# Reading the interface between a minibinder and an XkdN-like protein

The starting design is a 77-residue, three-helix minibinder that lays its second helix across its target, an XkdN-like protein, with the other helices making flanking contacts. All structures and outcomes here are computed predictions, untested by experiment.

Target sequence: MDMKSFLKQNVRKPEEEKVIATKRVLKENGEPEEWIIKAITNTTDDRLRKNNTKTVNRGKGVYVPELDTTAYLKDLVVNSVVYPDLENKEAQDSWNVMGAGQLLDCLLLPGEYNALVEKVQKINGWDISLPDLVDEAKN

Starting binder sequence: SRREEMEEFVREIRRHADEMSDDRRKRIIKKIENYQIMLEFALRRMADSGASEDEEEEVEQELRAVKDLLDFLRRMR

This is the structural model for those sequences.
Amino acid sequence: MDMKSFLKQNVRKPEEEKVIATKRVLKENGEPEEWIIKAITNTTDDRLRKNNTKTVNRGKGVYVPELDTTAYLKDLVVNSVVYPDLENKEAQDSWNVMGAGQLLDCLLLPGEYNALVEKVQKINGWDISLPDLVDEAKN
Amino acid sequence: SRREEMEEFVREIRRHADEMSDDRRKRIIKKIENYQIMLEFALRRMADSGASEDEEEEVEQELRAVKDLLDFLRRMR
């Protein structure tokens, strides 16, 4: 068995996907802007989880990590969006906010944000099957 | 049923936890964290959309079971 399939040149690049995150942001021609999303790397994902995890005292001197899932999801979305550039200063200043997460909150209605979260989860390969997890634990 | 599937899942993960390598345990924890994240996201959407009380309680029960399982796995180091 050889490792040919695992060489970088033989592995497909992660796809970019165009999405209409909102109909409220329009091009000059009046059509909705097309956002571009892509999968993040495992290294980036590990950093995002670490940045949004805190140690919580569960009593009796037992400390466990706890992931702030709401904050993590926002970071995942921000890091998965290629276009628009959510770090753009002019855009943030026009909304009187600081940071990509706050800009995202200004650009999207709650339902639009939720729909974008679902697309970001999908492009990042979140496909969770409880039977498959049990099988992985056995092997 | 959904409840029975979650109970079996928790039971089987706990049963095999001692046999998992550190690398496998870390991978399983990350995937269970993804499931936790999806459940919390679903619960927030249910609150906004007016889901039935029974549906919300079922997701809340799953979430509690998942969080307890994660605490167990994280302490095993």

Binder helix 2 crosses a central target surface around Leu73, Val117 and Trp126, bordered by the charged Asp46, Arg49 and Glu118. Helix 1 and the start of helix 2 meet the target's C-terminal helix, Leu130 to Lys138, while helix 3 reaches target strands at Arg58 and Val64. Each mutant is made from, and compared with, the best binder so far, called the template.

## The central surface and its flanks

The first mutant changes glutamate 33 to arginine, asparagine 34 to alanine, isoleucine 37 to alanine and phenylalanine 41 to histidine. Originally, the first two bond to target Arg49, and the other two cover the surface around target Leu73. Predicted affinity falls sharply, and the binder can no longer be placed reliably. Charge repulsion and lost hydrophobic packing are plausible causes, but their effects cannot be separated.

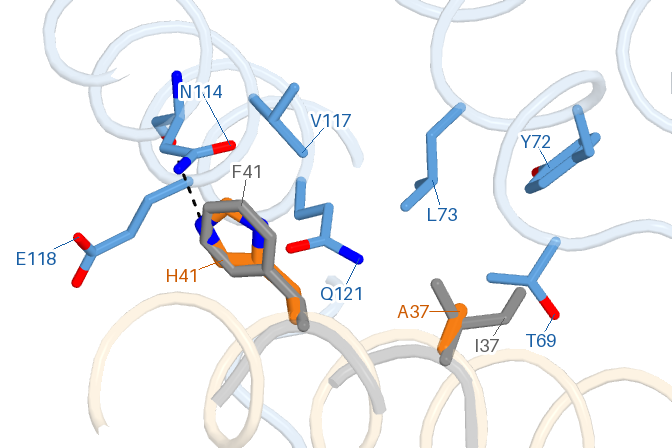
Phenylalanine 41 to histidine and isoleucine 37 to alanine, with old side chains gray, new ones orange, and target residues including Tyr72, Leu73 and Val117 blue. These views use one predicted model apiece and draw its polar contacts as dashes; a bond that most other predictions lack is treated as absent in the text.

Next come methionine 38 to leucine, against target Trp126 and Ile128, and aspartate 71 to glutamate, at a salt bridge with target Arg58. The binder is predicted to bind much as before. Both replacements keep those contacts, probably because they conserve the chemistry, and the glutamate also reaches target Val64.

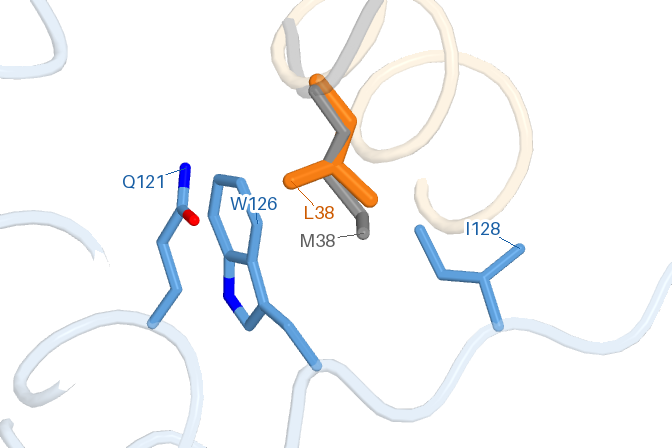
Methionine 38 to leucine, beside target Gln121, Trp126 and Ile128.

Phenylalanine 9 to tyrosine is evaluated with arginine 24 to glutamate. The old ring rests on target Leu130, Leu133 and Val134, and the arginine on target Ala137 and Asn139. The result is modelled as about as tight a binder as the template. The tyrosine trades Leu130 for Ala137 and the glutamate finds no lasting partner, but new contacts along helix 1 may compensate.

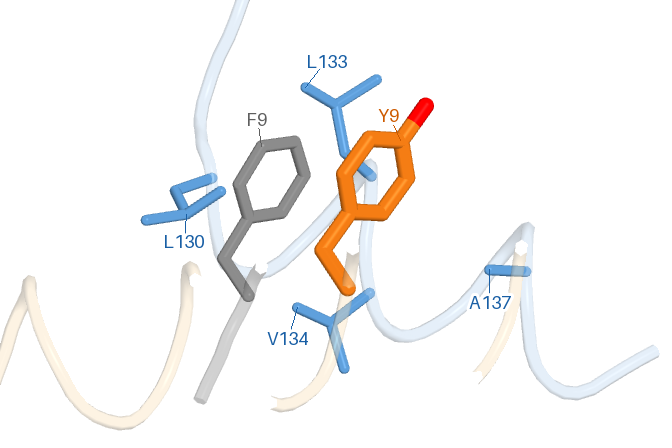
Phenylalanine 9 to tyrosine, among target Leu130, Leu133, Val134 and Ala137.

Another mutant combines histidine 16 to phenylalanine, arginine 24 to glutamine, arginine 44 to glutamine and arginine 74 to tyrosine. The old residues contact target Lys138, Asn139, Thr70 and Pro65, respectively. This variant is expected to bind about as tightly as the template. Only position 44 lets go entirely, which may explain the tolerance.

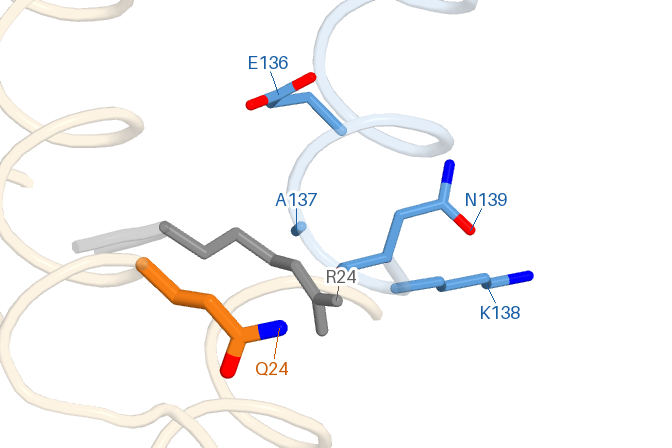
Arginine 24 to glutamine, near target Glu136 through Asn139.

Glutamate 40 to threonine shortens a side chain that lies against target Thr69 and hydrogen-bonds to it. Applied to the template, it is predicted to be roughly neutral. The packing survives without the hydrogen bond, suggesting that the bond adds little.

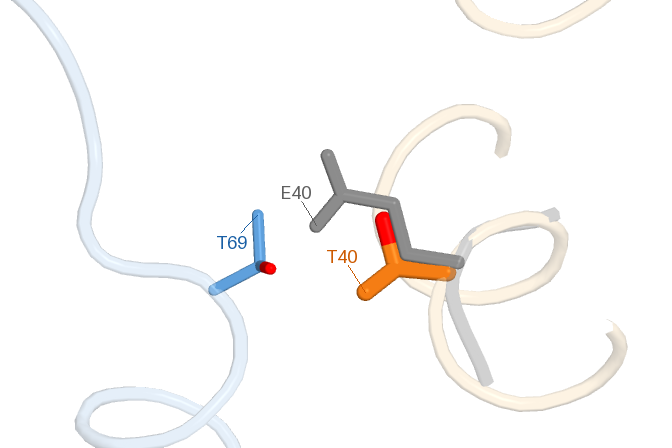
Glutamate 40 to threonine, beside target Thr69.

Methionine 20 to isoleucine, in a loop touching target Ala137, accompanies isoleucine 37 to lysine, amid target Leu67, Thr69, Tyr72, Leu73 and Trp126. Computed affinity drops steeply, leaving no dependable arrangement of the complex. The lysine is the likelier cause, since burying a charge is costly and the mutant with alanine there also loses its placement. Neither mutant isolates position 37, however.

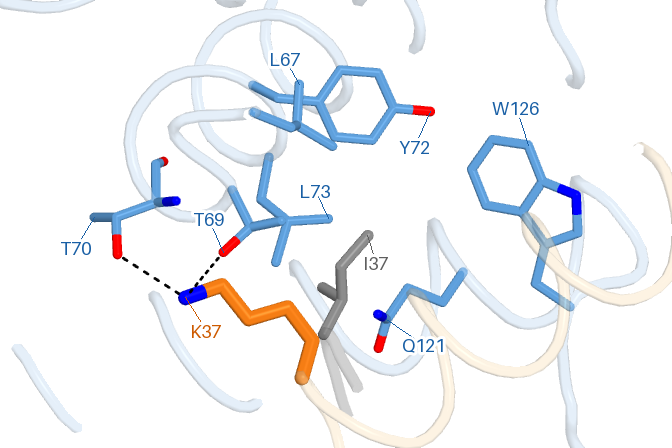
Isoleucine 37 to lysine, among target Leu67, Thr69, Tyr72, Leu73 and Trp126.

## The target's C-terminal helix and the adjoining center

Isoleucine 28 to alanine trims a side chain resting on target Glu136 and Ala137. The binder is predicted to bind about as readily as before. Alanine makes no persistent contact, so this packing appears dispensable.

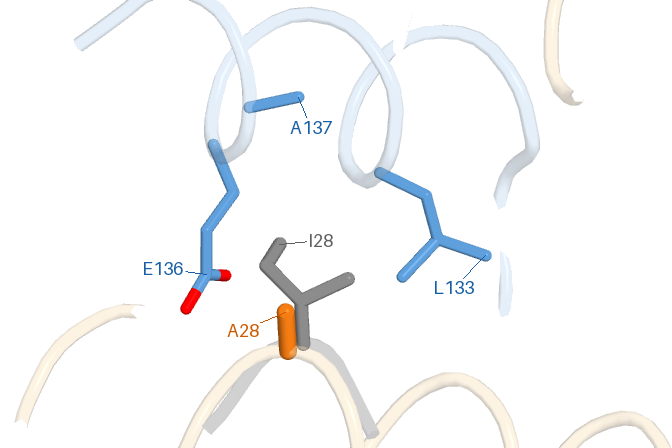
Isoleucine 28 to alanine, opposite target Leu133, Glu136 and Ala137.

The next pair is glutamate 12 to tyrosine, against target Val134, and aspartate 71 to threonine, at the bridge to target Arg58. The resulting binder is computed to be about as tight as the template. The tyrosine reaches target Ala137 and Lys138, while the threonine only grazes target Arg58 and Val64. Either the bridge matters little or rearranged helix 1 contacts offset its loss.

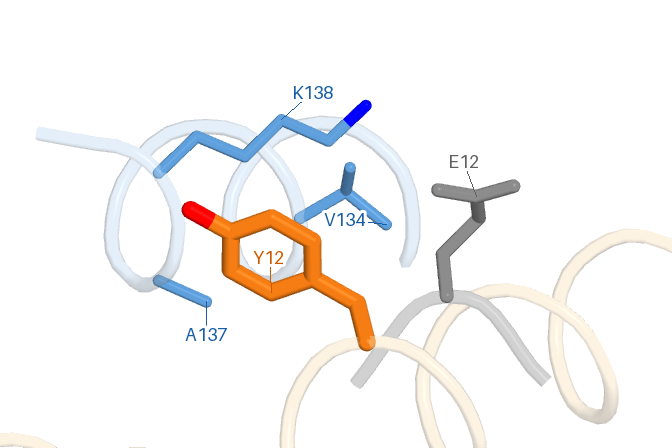
Glutamate 12 to tyrosine, near target Val134, Ala137 and Lys138.

Histidine 16 to tyrosine comes with phenylalanine 41 to methionine. The histidine touches target Lys138, and the phenylalanine target Leu73, Asn114, Val117 and Glu118. This variant is predicted to bind more tightly and becomes the template. The tyrosine adds target Ala137, while the methionine keeps only Val117. Broader packing at 16 or a more adaptable fit at 41 could be responsible.

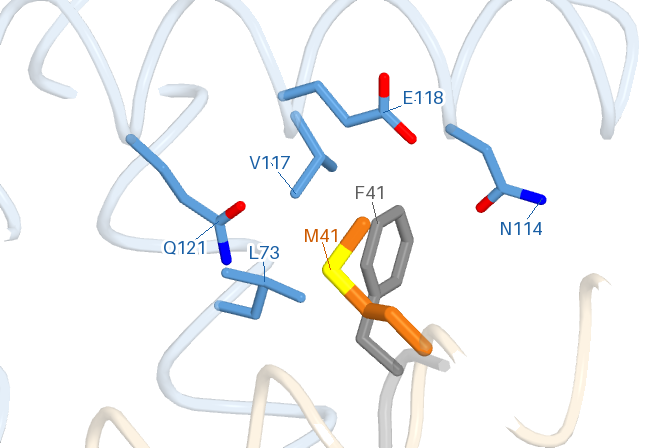
Phenylalanine 41 to methionine, facing target Leu73, Asn114, Val117 and Glu118.

The following mutant carries glutamate 12 to proline, methionine 20 to glutamine, asparagine 34 to threonine and aspartate 71 to asparagine. The original side chains contact target Val134, Ala137, Arg49 and Arg58, respectively. Together these substitutions strongly disfavor predicted binding. The threonine keeps the asparagine's contacts, but positions 12 and 20 disengage, and salt bridges from binder positions 27 and 71 disappear. Proline, lacking a backbone amide hydrogen, may disturb helix 1.

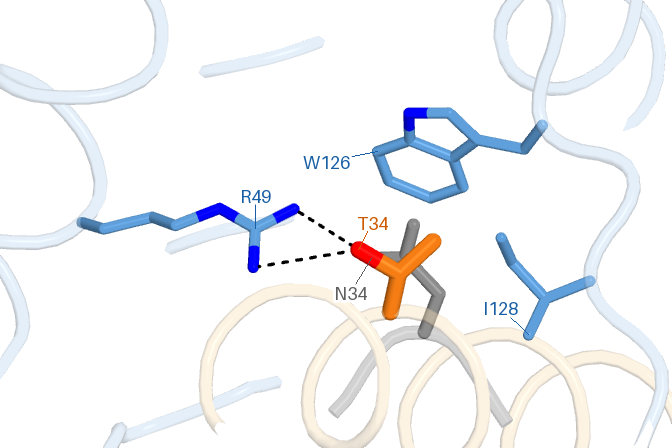
Asparagine 34 to threonine, beside target Arg49, Trp126 and Ile128.

Methionine 20 to phenylalanine puts a ring where the binder's loop meets target Ala137. Predicted affinity is essentially maintained. The ring touches the same alanine, and small changes elsewhere may cancel: binder Arg24 gains a hydrogen bond to the target backbone, while binder Ile13 leaves target Val134.

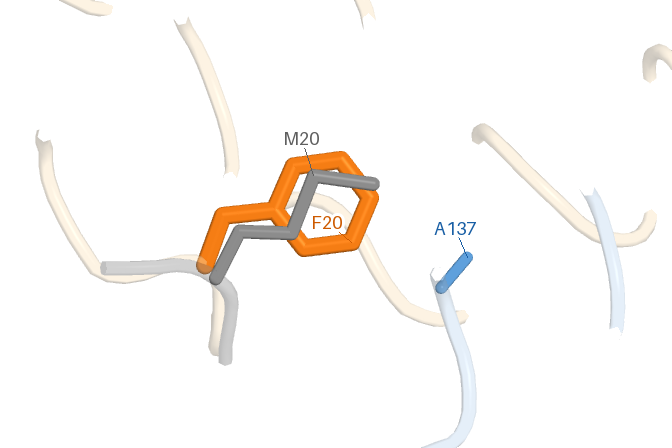
Methionine 20 to phenylalanine, against target Ala137.

## Along binder helix 2

Arginine 27 to tyrosine replaces a salt bridge partner of target Glu136. With it, asparagine 34 to leucine replaces a residue that hydrogen-bonds to target Arg49 and lies on target Trp126 and Ile128. The binder is now expected to bind less readily. The leucine keeps only the packing. The tyrosine hydrogen-bonds to Glu136, but that residue loses its bridges to both binder position 27 and binder Lys31, a plausible source of the decline.

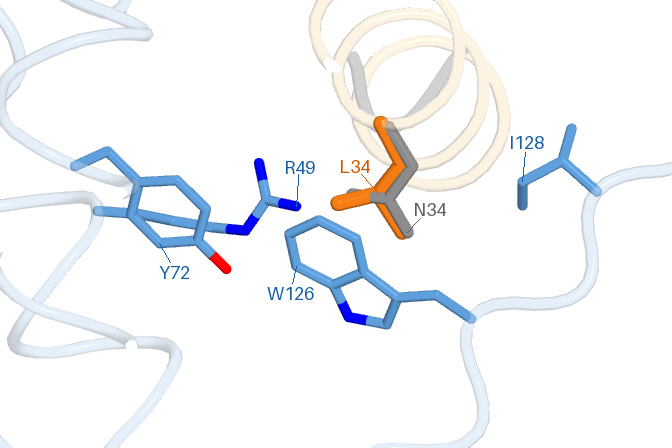
Asparagine 34 to leucine, among target Arg49, Tyr72, Trp126 and Ile128.

Asparagine 34 to lysine is evaluated alone, starting from the same contacts with target Arg49, Trp126 and Ile128. The result is a tighter predicted binder and the new template. Like leucine, lysine keeps the packing and gives up the hydrogen bond. Meanwhile, binder Lys30 gains a backbone hydrogen bond with Arg49, and binder Met41 reaches target Asn114. Perhaps lysine's long stem covers the hydrophobic pair while its tip stays solvated, though its own contacts do not explain the gain.

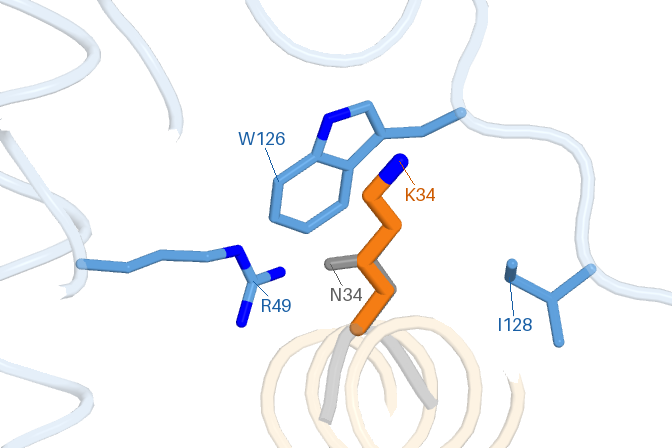
Asparagine 34 to lysine, beside target Arg49, Trp126 and Ile128.

Arginine 44 to lysine alters a residue that, in this template, hydrogen-bonds to target Asn114. The variant is modelled to bind about as tightly. Lysine merely brushes Asn114, so the bond seems to contribute little.

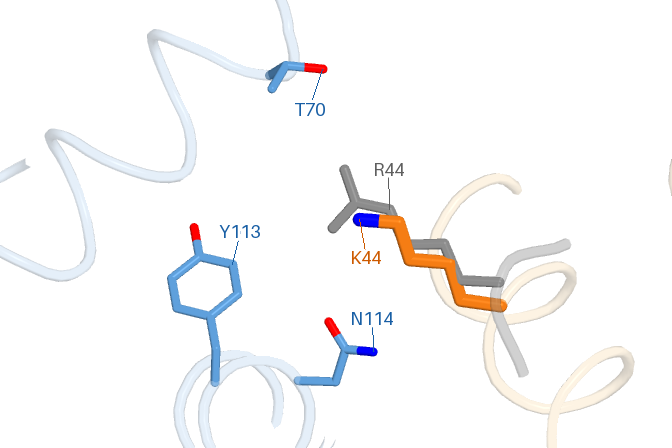
Arginine 44 to lysine, near target Thr70, Tyr113 and Asn114.

Methionine 41 to tryptophan, against target Leu73, Asn114 and Val117, is paired with arginine 75 to glutamate, against target Val64. Applied to the template, the pair disfavors predicted binding. The tryptophan adds target Glu118, the glutamate makes only glancing contact, and binder Arg74 ends up near the like-charged target Arg58. Crowding at 41 or repulsion at helix 3 could be the cost, since touching more residues need not mean a better fit.

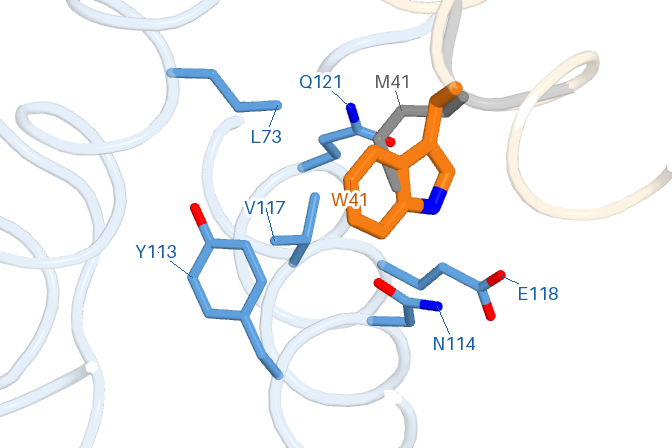
Methionine 41 to tryptophan, facing target Leu73, Asn114, Val117 and Glu118.

Lysine 30 to aspartate reverses the charge of a residue that bridges to target Asp46 and contacts target Arg49. Computed affinity decreases. The aspartate loses those interactions and sits close to Asp46, so attraction has probably given way to repulsion.

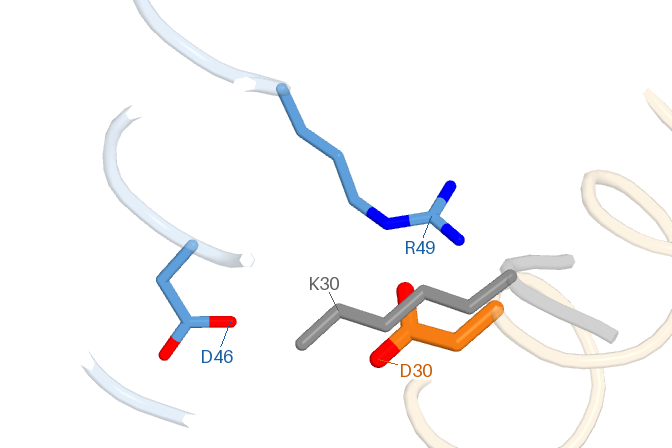
Lysine 30 to aspartate, opposite target Asp46 and Arg49.

## The rim of the interface

One mutant joins methionine 6 to valine, glutamate 12 to glutamine, arginine 24 to lysine and alanine 42 to lysine. The methionine skims target Leu130, the glutamate touches target Val134, the arginine meets target Ala137 and Asn139, and the alanine has no regular partner. The binder is now predicted to bind more readily, and all four substitutions enter the template. Binder Lys24 hydrogen-bonds to the backbone of target Glu136 as well as Asn139, while contacts at the other three positions are unchanged. Lysine may suit the exposed carbonyls at the target helix's end, but no single substitution can be credited.

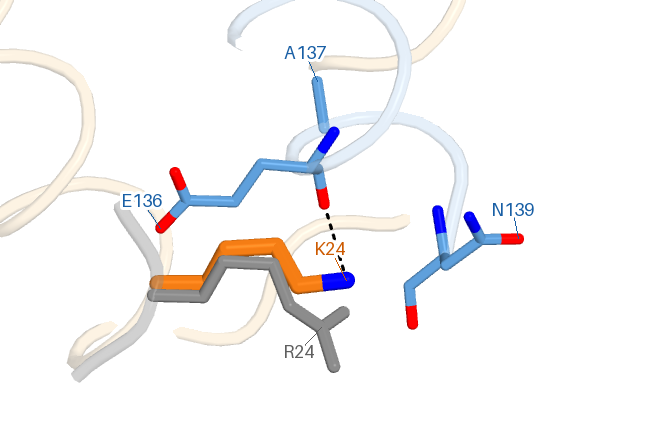
Arginine 24 to lysine, beside target Glu136, Ala137 and Asn139.

Methionine 20 to phenylalanine is evaluated again, with the methionine now scarcely reaching target Ala137. The resulting binder is predicted to be about as tight as the template. The ring settles on Ala137 and binder Lys24 bonds to that residue's backbone, but binder Ile13 again leaves target Val134, apparently an even trade.

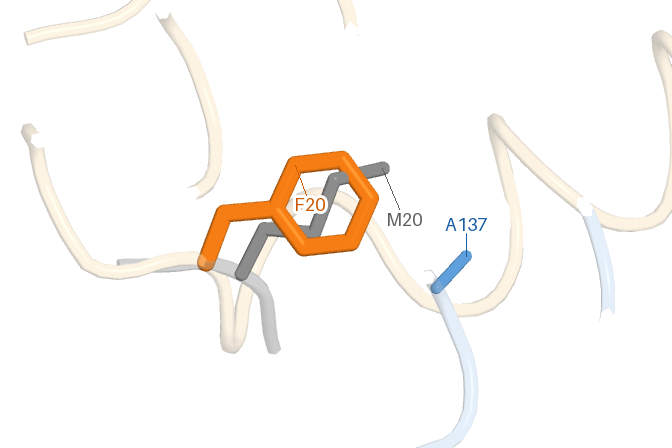
Methionine 20 to phenylalanine, next to target Ala137.

Lysine 30 to arginine, at target Asp46 and Arg49, comes with arginine 44 to lysine, now only faintly touching target Thr70, Tyr113 and Asn114. This variant is expected to bind about as tightly as the template. Binder Lys44 stays marginal. Binder Arg30 keeps the Asp46 bridge despite approaching the positive Arg49, suggesting that either basic side chain serves.

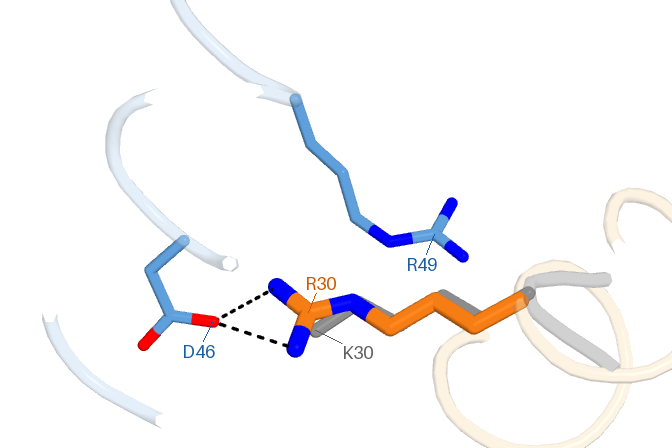
Lysine 30 to arginine, opposite target Asp46 and Arg49.

## The whole interface

The best design carries methionine 6 to valine, glutamate 12 to glutamine, histidine 16 to tyrosine, arginine 24 to lysine, asparagine 34 to lysine, phenylalanine 41 to methionine and alanine 42 to lysine. Its predicted binding is far better than the starting design's, and its interface is modelled with confidence.

Final binder sequence: SRREEVEEFVRQIRRYADEMSDDKRKRIIKKIEKYQIMLEMKLRRMADSGASEDEEEEVEQELRAVKDLLDFLRRMR

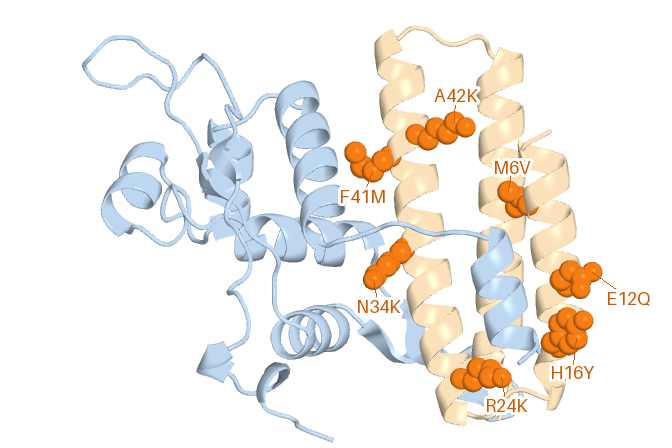
The final complex, with the target pale blue, the binder pale orange and side chains that differ from the start as orange spheres.

The predictions favor a binder helix with a hydrophobic center: Ile37 against target Tyr72, Leu73 and Trp126, and methionine or leucine at 38 against target Ile128. They favor lysine at 34, over target Trp126 and Ile128, and a positive side chain at 30, facing target Asp46. These last two preferences have the clearest support, because single substitutions test them.

Binder Met41, Tyr16 and Lys24 belong to favored combinations, though their individual worth is unresolved. Salt bridges from binder Arg27 and Lys31 to target Glu136 also look worth keeping. Binder positions 28, 40 and 44 can shed contacts with little predicted cost.

The predictions argue against a negative charge at binder position 30. With less certainty, since the substitutions come in groups, they also discourage a tiny or charged residue at 37, proline within helix 1, and tryptophan at 41 together with glutamate at 75.